Designing a minibinder against a small secreted fungal protein

The surface this binder covers is a patch of strands and neighbouring loops, where exposed aromatic side chains lie among small polar ones. It belongs to a small secreted protein from the leotiomyceta fungi, and the binder is a helical chain of 89 residues. All structures here are predicted, and every verdict on binding is computed from their interfaces rather than measured.

Target sequence: MHFPTVAVFAALLSGSALAAPAANVKSMAVASTTWTIENTRRACKANDCTWTFSVNTGSSNTPCTFHTKSTGSALPSRANGEAQTCGPYTVTSSWSGQFGEGNGFTTLAVVNRSSKQIVWPAYTDKQLAKAVVVKPNQNYPVQALP

Starting binder: MSELEKLLLKVIEEIVELAESEDKDEELTYELERLKGLAFPIIGEIEDESPLARKLAEDLKEASNDEIIEAFKKYKEEFEKEEEEEEEQ

A model of the two together, with the target as the first chain:
Amino acid sequence: MHFPTVAVFAALLSGSALAAPAANVKSMAVASTTWTIENTRRACKANDCTWTFSVNTGSSNTPCTFHTKSTGSALPSRANGEAQTCGPYTVTSSWSGQFGEGNGFTTLAVVNRSSKQIVWPAYTDKQLAKAVVVKPNQNYPVQALP
Amino acid sequence: MSELEKLLLKVIEEIVELAESEDKDEELTYELERLKGLAFPIIGEIEDESPLARKLAEDLKEASNDEIIEAFKKYKEEFEKEEEEEEEQ
């Protein structure tokens, strides 16, 4: 029988209540981190929308420029954005009209491949209208890439 | 309910539906993350005017992935109740 884990736990519990409760305390699991996506703006002209925003991790602040493009009469604001690099980040986007007319939205994926972290910022077409800067800045939980 | 609150409820309904799907593949997982990303900014936009959105925002701070889904399930019911009460007036 491999050392019965129960016997070891029982000895630890009975033997260390006074002497080492702090010594047996594990570090708390890392709480969710947030990145702030700052000053997001989408300006569209002809078949190109230019997105500008900054990625603020608390320790860095990286300005980004990102483009979505369309052809013909298609709106570039409804076009998906192919991967583009911004500092340590790779950015893609997709537009969806799944919630009906007037409720279109774009989701960005902002990935740091070195740290294997991602955030999923999203903005409605109404928030982005007339190329206004989105306020207040948006906070997003950082998730791990697999 | 405001138009943004109605949109938030639709987004939450879809999030809960996808989260309860048993055989999620990469496509469904990607879609779930996209919708979670949409919900957060809508919540932030309306939290000053919607008590339910404010409480949801508070519950979502520092929530783990599992806790996020549970919060959406809880507040889905609360928003549906508010919508139903409005229709009865």
């Amino acid at each position: 029988m491999h050392f019965p884990t129960v016997a070891v736990f029982a000895a630890l519990l009975s033997g260390s209540a006074l002497a080492a409760p702090a010594a047996n305390v594990k570090s708390m699991a890392v709480a969710s981190t947030t990145w702030t996506i700052e000053n997001t703006r989408r300006a569209c002209k002809a078949n190109d929308c230019t997105w500008t925003f900054s990625v603020n991790t608390g320790s860095s602040n990286t300005p980004c420029t990102f483009h979505t493009k369309s052809t013909g009469s298609a709106l570039p604001s409804r076009a998906n954005g192919e991967a583009q690099t911004c500092g340590p980040y790779t950015v893609t986007s997709s537009w969806s009209g799944q919630f009906g007319e007037g409720n279109g939205f774009t989701t960005l994926a902002v990935v740091n491949r070195s740290s294997k972290q991602i955030v999923w910022p999203a903005y409605t077409d109404k928030q982005l209208a007339k190329a206004v800067v989105v306020k207040p800045n948006q906070n997003y939980p950082v998730q791990a890439l697999p | 309910m405001s138009e943004l609150e109605k949109l938030l409820l639709k987004v939450i309904e879809e999030i809960v539906e996808l989260a309860e799907s048993e055989d999620k593949d990469e496509e469904l997982t990607y879609e779930l993350e996209r919708l979670k990303g949409l919900a957060f900014p809508i919540i932030g936009e309306i939290e000053d005017e919607s008590p339910l959105a404010r409480k949801l925002a508070e519950d979502l701070k520092e929530a783990s992935n599992d806790e996020i889904i549970e919060a959406f399930k809880k507040y889905k019911e609360e928003f549906e109740k508010e919508e139903e009460e409005e229709e009865e007036q």

At the outset, the binder's first helix gathers Leu7, Lys10, Val11 and Glu14 around target Phe99, while its second helix lies across the strands. Each step is compared with the reference, the best design so far, which is initially the starting binder. All replacements are in the binder.

Q: Is the p.Leu7Ile + p.Tyr30Trp variant a stronger or weaker predicted binder than the reference?

A: Weaker. In the reference, Leu7 rests against target Phe99 and Asn103, and Tyr30 against target Trp120. The variant cannot be placed reliably, so its contacts are unknown. Isoleucine's branching or tryptophan's bulk may fit these aromatic neighbours poorly.

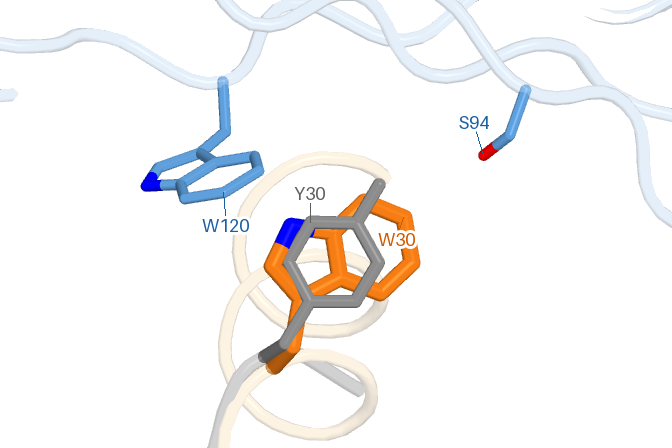
The p.Tyr30Trp replacement with target Ser94 and Trp120, showing the old side chain in gray, the new one in orange and target residues in blue. Each close-up shows one of several predicted models, with close polar atoms joined by dashes; a bond that most other predictions lack is treated as absent in the text.

Q: Does p.Glu62Lys + p.Asn65Leu make the binder less effective in the prediction?

A: No, it is about equally effective, and the reference stays. Neither original residue, in a loop and the fourth helix respectively, holds a steady target contact. The binder shifts, but Lys62 only grazes target Ala31 and Leu65 finds no lasting partner, which may explain the indifference.

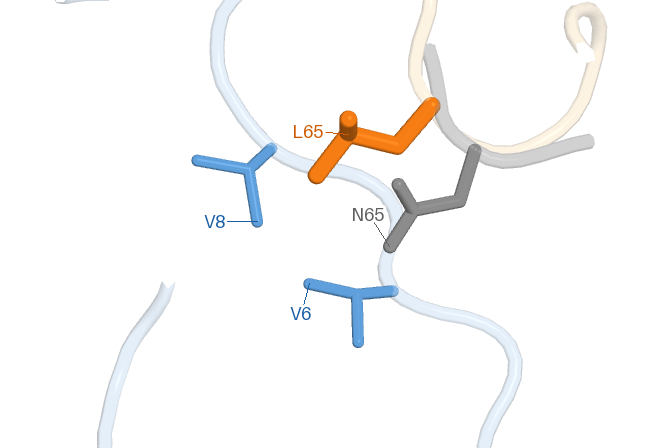
The p.Asn65Leu replacement with target Val6 and Val8.

Q: Do the predictions advise against p.Glu33Leu + p.Arg34Ile + p.Pro41Leu?

A: Yes, expected binding drops. Along the second helix, Glu33 meets target Trp120 and hydrogen-bonds to Gln143. Arg34 bonds to target Ser94 while lying over Phe105 and Thr107, and Pro41 touches target Gln138. The variant's position is uncertain, but its hydrocarbon side chains cannot make either hydrogen bond, a plausible cost.

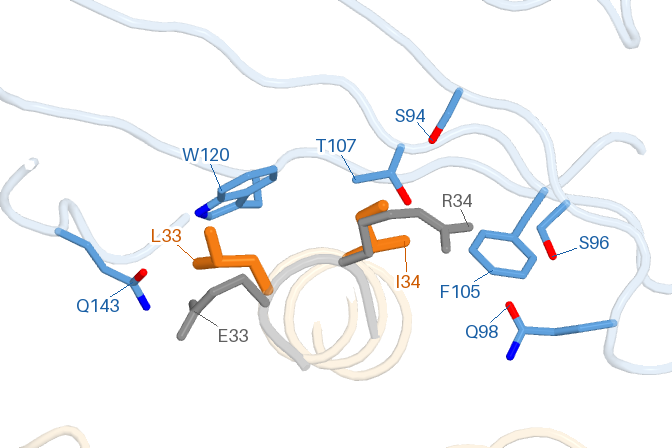
The p.Arg34Ile and p.Glu33Leu replacements with target Ser94, Phe105, Thr107, Trp120 and Gln143.

Q: Is the binder predicted to be worse after p.Arg34Lys + p.Leu38Phe?

A: No, it binds better in the model and becomes the reference. In a shifted pose, Lys34 keeps arginine's contacts with target Ser94, Phe105 and Thr107 and adds a backbone hydrogen bond to Thr107. Phe38 retains leucine's target partners, Phe99, Phe105 and Ala122, and also reaches Thr124. A flat ring plausibly fills this aromatic patch more fully, though either replacement could supply the gain.

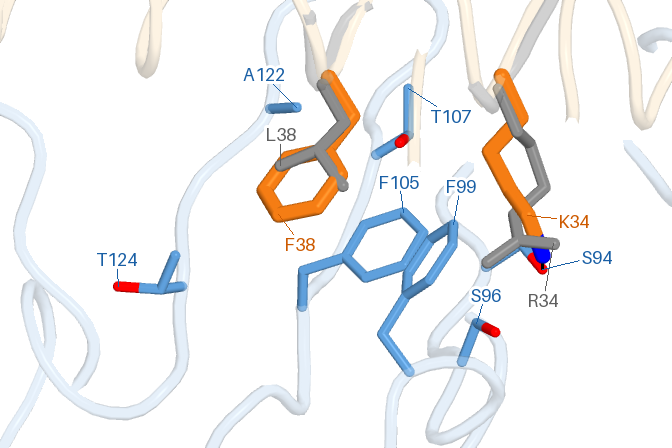
The p.Arg34Lys and p.Leu38Phe replacements with target Ser94, Phe99, Phe105, Thr107, Ala122 and Thr124.

Q: Is the p.Phe38Tyr + p.Pro41Asp variant predicted to bind more strongly than the reference?

A: No, far more weakly, and no dependable arrangement emerges. Tyrosine adds a hydroxyl to the ring lying against target Phe99 and Phe105, and aspartate puts a charge where Pro41 now meets target Ala122. Burying either polar group without a partner could be costly.

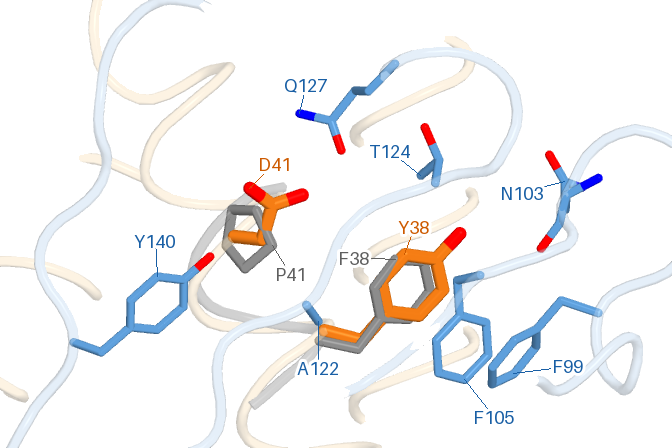
The p.Phe38Tyr and p.Pro41Asp replacements with target Phe99, Phe105, Ala122 and Thr124.

Q: Does p.Val11Ile + p.Asp25Val + p.Glu31Arg give a stronger or weaker modelled binder?

A: Weaker. Ile11 keeps valine's contact with target Phe99, loop position 25 still has no steady partner, and Arg31 loses glutamate's faint touch on target Gln98. As the binder moves, its Glu14 gains a hydrogen bond to Gln98 and its Ile68 reaches target Pro141. These contacts do not explain the decline.

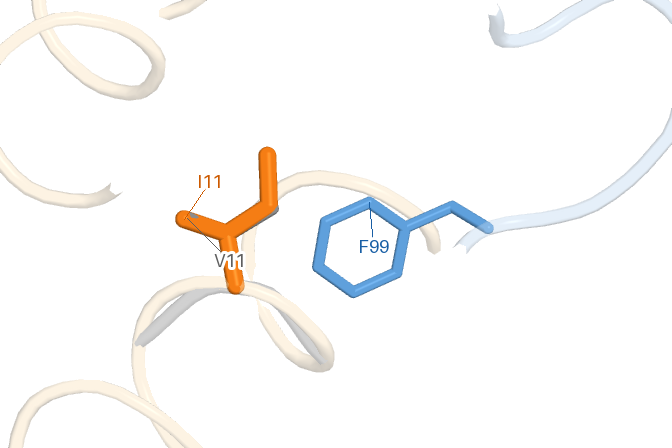
The p.Val11Ile replacement with target Phe99.

Q: Is p.Glu26Ile + p.Lys34Ser + p.Leu35Asn expected to make the binder less effective?

A: Yes, much less effective, with its placement unresolved. In the reference, Glu26 touches target Leu12, Lys34 spans target Ser94, Phe105 and Thr107, and Leu35 leans on target Phe99. Serine probably lacks the reach of lysine, and asparagine offers an aromatic ring less greasy surface than leucine does.

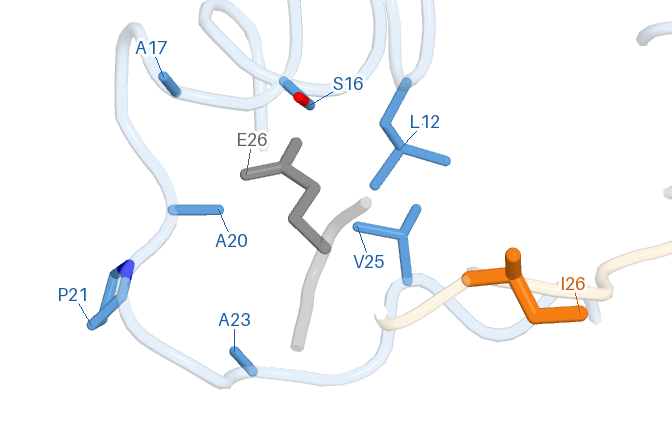
The p.Glu26Ile replacement with target Leu12, Ser16 and Ala17.

Q: Should p.Glu27Tyr + p.Tyr30Phe + p.Gly37Asn be avoided, going by the model?

A: Yes, predicted binding falls sharply, and the new contacts cannot be trusted. Beforehand, Glu27 has no steady partner, Tyr30 meets target Ser94 and Trp120, and Gly37 skims target Trp120, Ala122 and Tyr140. Asparagine may crowd that close approach, although no single replacement can be blamed.

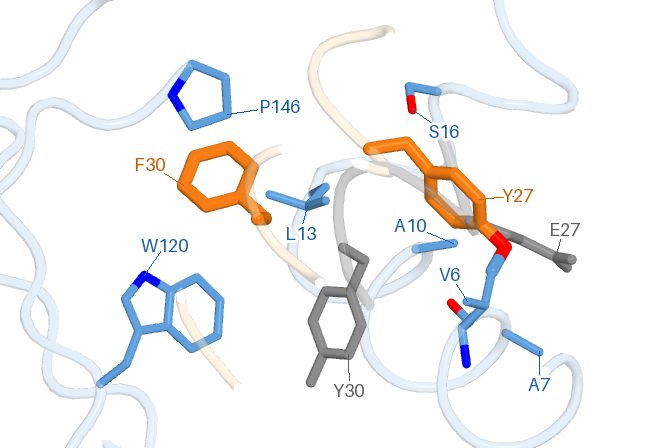
The p.Tyr30Phe and p.Glu27Tyr replacements with target Ala10, Leu13 and Trp120.

Q: Is this a worse predicted binder after p.Glu33Leu + p.Phe38His?

A: Yes, it is worse, and its pose is doubtful. Leucine cannot reproduce the hydrogen bond from Glu33 to target Gln143. Histidine keeps a ring at position 38, but a smaller, more polar one that may suit target Phe99 and Phe105 less well.

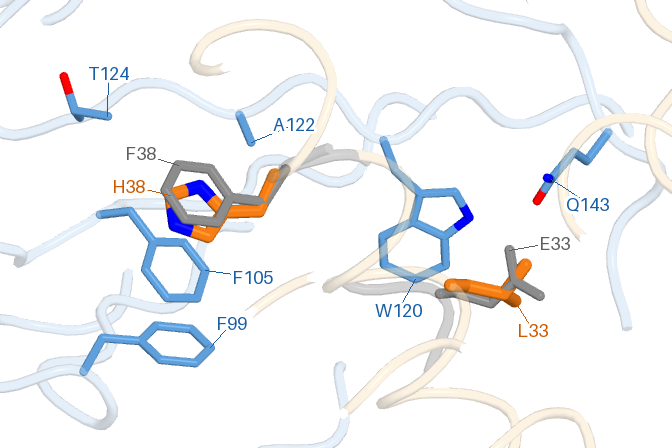
The p.Phe38His and p.Glu33Leu replacements with target Phe99, Phe105, Trp120 and Gln143.

Q: Does p.Asp25Gly + p.Glu33Gln + p.Asp66Ala yield a stronger computed binder than the reference?

A: No, a weaker one that the model cannot seat securely. Of the original residues, only Glu33 has steady target contacts, with Trp120 and Gln143. Glutamine has similar reach and can still hydrogen-bond, so the charge may matter. Alternatively, losing the aspartates may unsettle the binder itself.

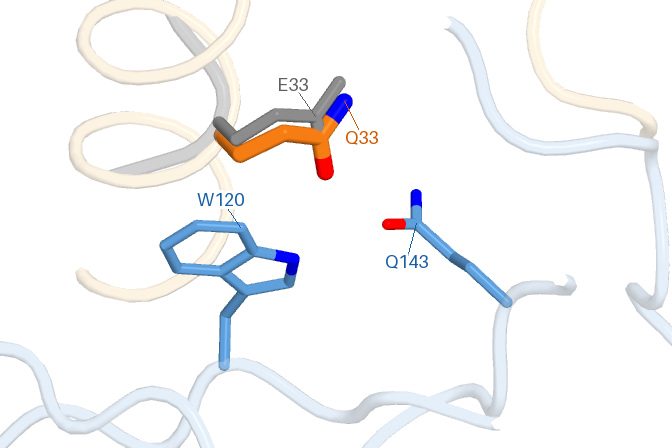
The p.Glu33Gln replacement with target Trp120 and Gln143.

Q: Is the p.Asp25Ser + p.Glu26Ile variant expected to be stronger or weaker than the reference?

A: Far weaker, with no trustworthy placement. Asp25 has no steady target partner and Glu26 meets only target Leu12, so the contacts hardly account for such a loss. Acidic residues often stabilize the beginning of a helix, and these may do so for the second helix.

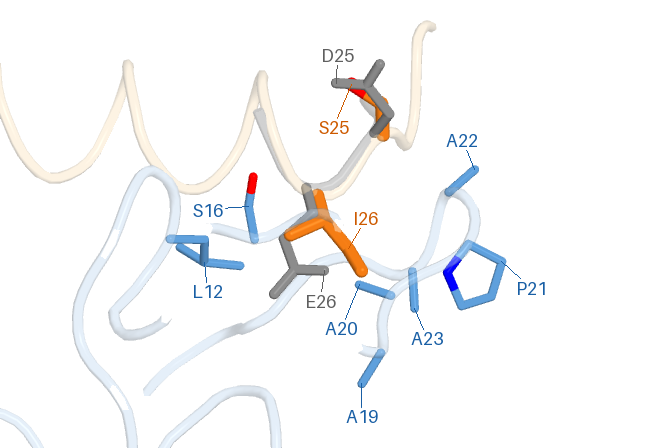
The p.Glu26Ile and p.Asp25Ser replacements with target Leu12, Ser16 and Ala19.

Q: Does p.Glu26Phe + p.Tyr30Ile + p.Asn65Ala render the binder less effective in the model?

A: Yes, less effective, and where it sits is unclear. The replacements affect Glu26 beside target Leu12, Tyr30 against target Ser94 and Trp120, and Asn65, which now brushes target Gln143. Losing the ring next to Trp120 is one possible cause, and removing the acid at 26 is another.

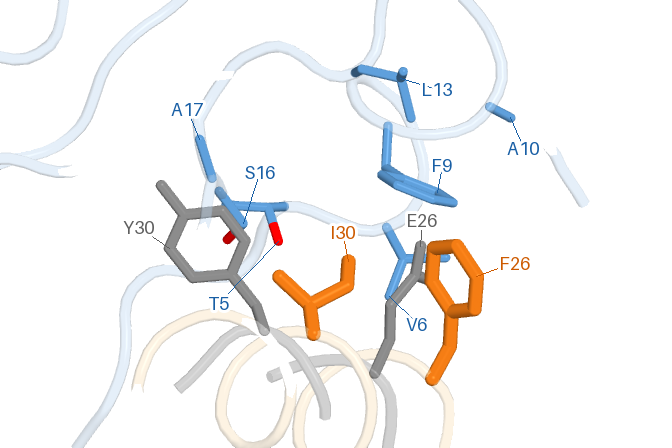
The p.Tyr30Ile and p.Glu26Phe replacements with target Phe9, Ala10 and Leu13.

Q: Do the predictions argue against p.Tyr30Phe + p.Phe40Lys + p.Glu86Asp?

A: No, modelled binding improves greatly, and this becomes the reference. Phe30 keeps tyrosine's contacts with target Ser94 and Trp120 and adds Thr107. Where Phe40 met target Tyr140 and Pro141, Lys40 lies along Gln138 and Tyr140 and hydrogen-bonds to the backbone of Asn139. Position 86 remains without a steady contact.

The binder also shifts. Its Pro41 reaches target Thr124 and Gln127, its Leu7 leaves target Asn103, and its Lys34 trades hydrogen bonds with target Ser94 and Thr107 for one with Gln98. Lysine's long stem and charged tip seem suited to the polar edge near position 40, but the credit belongs to the combination. Phe30 also appears in an earlier unsuccessful step, so its companions evidently matter.

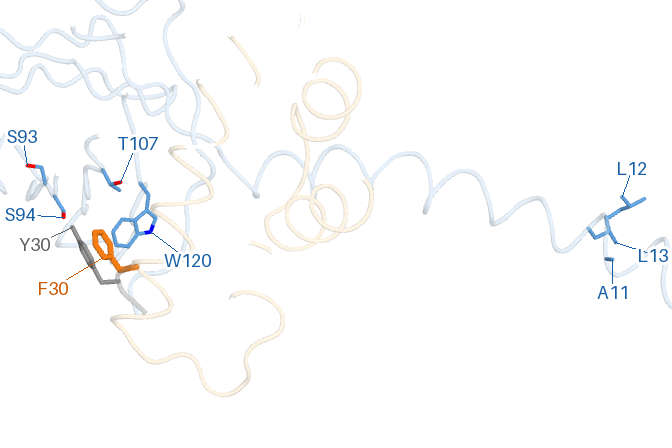
The p.Tyr30Phe replacement with target Ser94, Thr107 and Trp120.

Q: Is predicted binding worse after p.Val11Ile + p.Phe38Ile?

A: Yes, far worse, and the model settles on no convincing complex. In the reference, Val11 touches target Phe99, and Phe38 meets target Phe99, Phe105 and Thr124. Ile11 preserves its contact in an earlier, also weaker, variant, so suspicion leans toward position 38, where a branched side chain may not cover what the ring does.

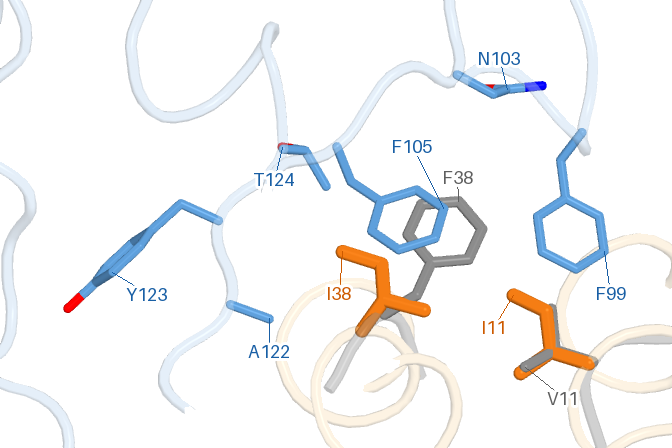
The p.Phe38Ile and p.Val11Ile replacements with target Phe99, Phe105 and Thr124.

Q: Is the p.Lys10Met + p.Glu14Met + p.Phe38Trp variant a stronger predicted binder than the reference?

A: No, it is much weaker, and its contacts are undetermined. All three original residues touch target Phe99, yet added hydrophobic bulk does not help. Tryptophan may be too large at 38, or the methionines may remove a stabilizing charge pair from the first helix.

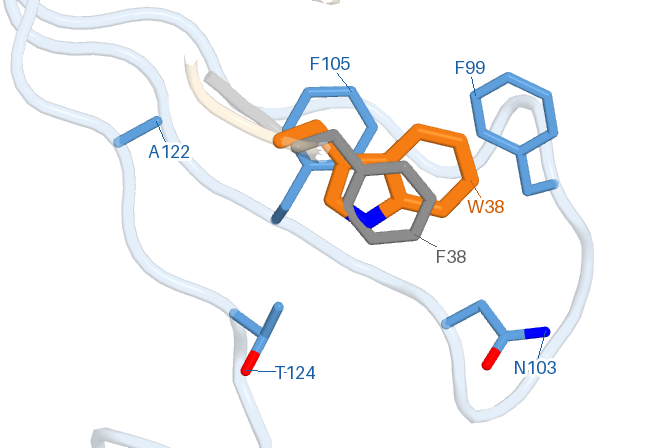
The p.Phe38Trp replacement with target Phe99, Phe105 and Thr124.

Q: Does p.Gly37Ser + p.Leu56Met leave the binder stronger or weaker in the prediction?

A: Far weaker. Gly37 only grazes target Ala122, whereas Ser37 presses against it and hydrogen-bonds to the backbone of target Trp120. Binder Leu7 regains target Asn103, and position 56, in the third helix, has no steady target contact either way. The added contacts do not explain the loss. Serine might hinder close seating, or methionine might disturb the binder's fold.

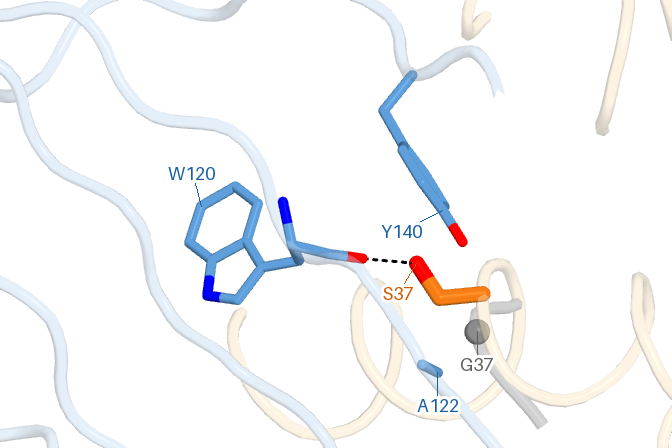
The p.Gly37Ser replacement with target Trp120, Ala122 and Tyr140.

The best design overall carries p.Tyr30Phe + p.Arg34Lys + p.Leu38Phe + p.Phe40Lys + p.Glu86Asp. Its interface is modelled with confidence, and it is predicted to bind far better than the starting binder.

Final binder: MSELEKLLLKVIEEIVELAESEDKDEELTFELEKLKGFAKPIIGEIEDESPLARKLAEDLKEASNDEIIEAFKKYKEEFEKEEEEDEEQ

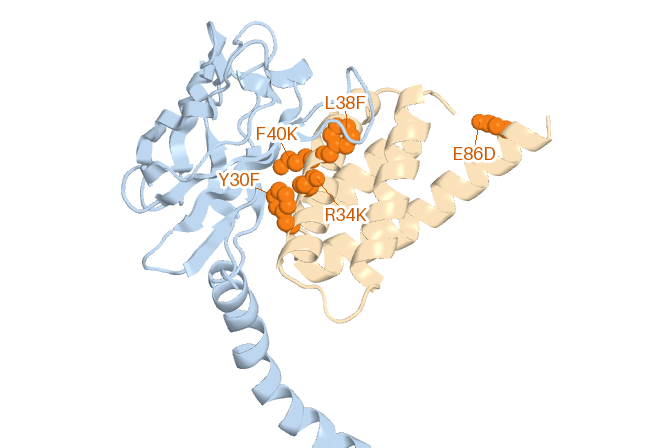
The whole final complex, with the target in pale blue, the binder in pale orange and side chains that differ from the start as orange spheres.

For this target, the predictions favor a hydrophobic centre with long polar side chains around it. Binder Leu7, Val11, Leu35 and Phe38 surround target Phe99, joined by Lys10 and Glu14. Phenylalanine is the favored ring at 38, where it also meets target Phe105 and Thr124, and at 30, beside target Trp120. Around these, the favored partners are Glu33 for target Gln143, Lys34 for target Gln98, Phe105 and Thr107, Lys40 for the target's Gln138 to Tyr140 stretch, and Pro41 for target Thr124 and Gln127.

The predictions disfavor variants with tyrosine, histidine, isoleucine or tryptophan at 38, a short or greasy residue at 34, asparagine or serine in place of Gly37, or loss of the acids at 25, 26 or 33. Since every step combines replacements, these cautions apply most firmly to the combinations tried.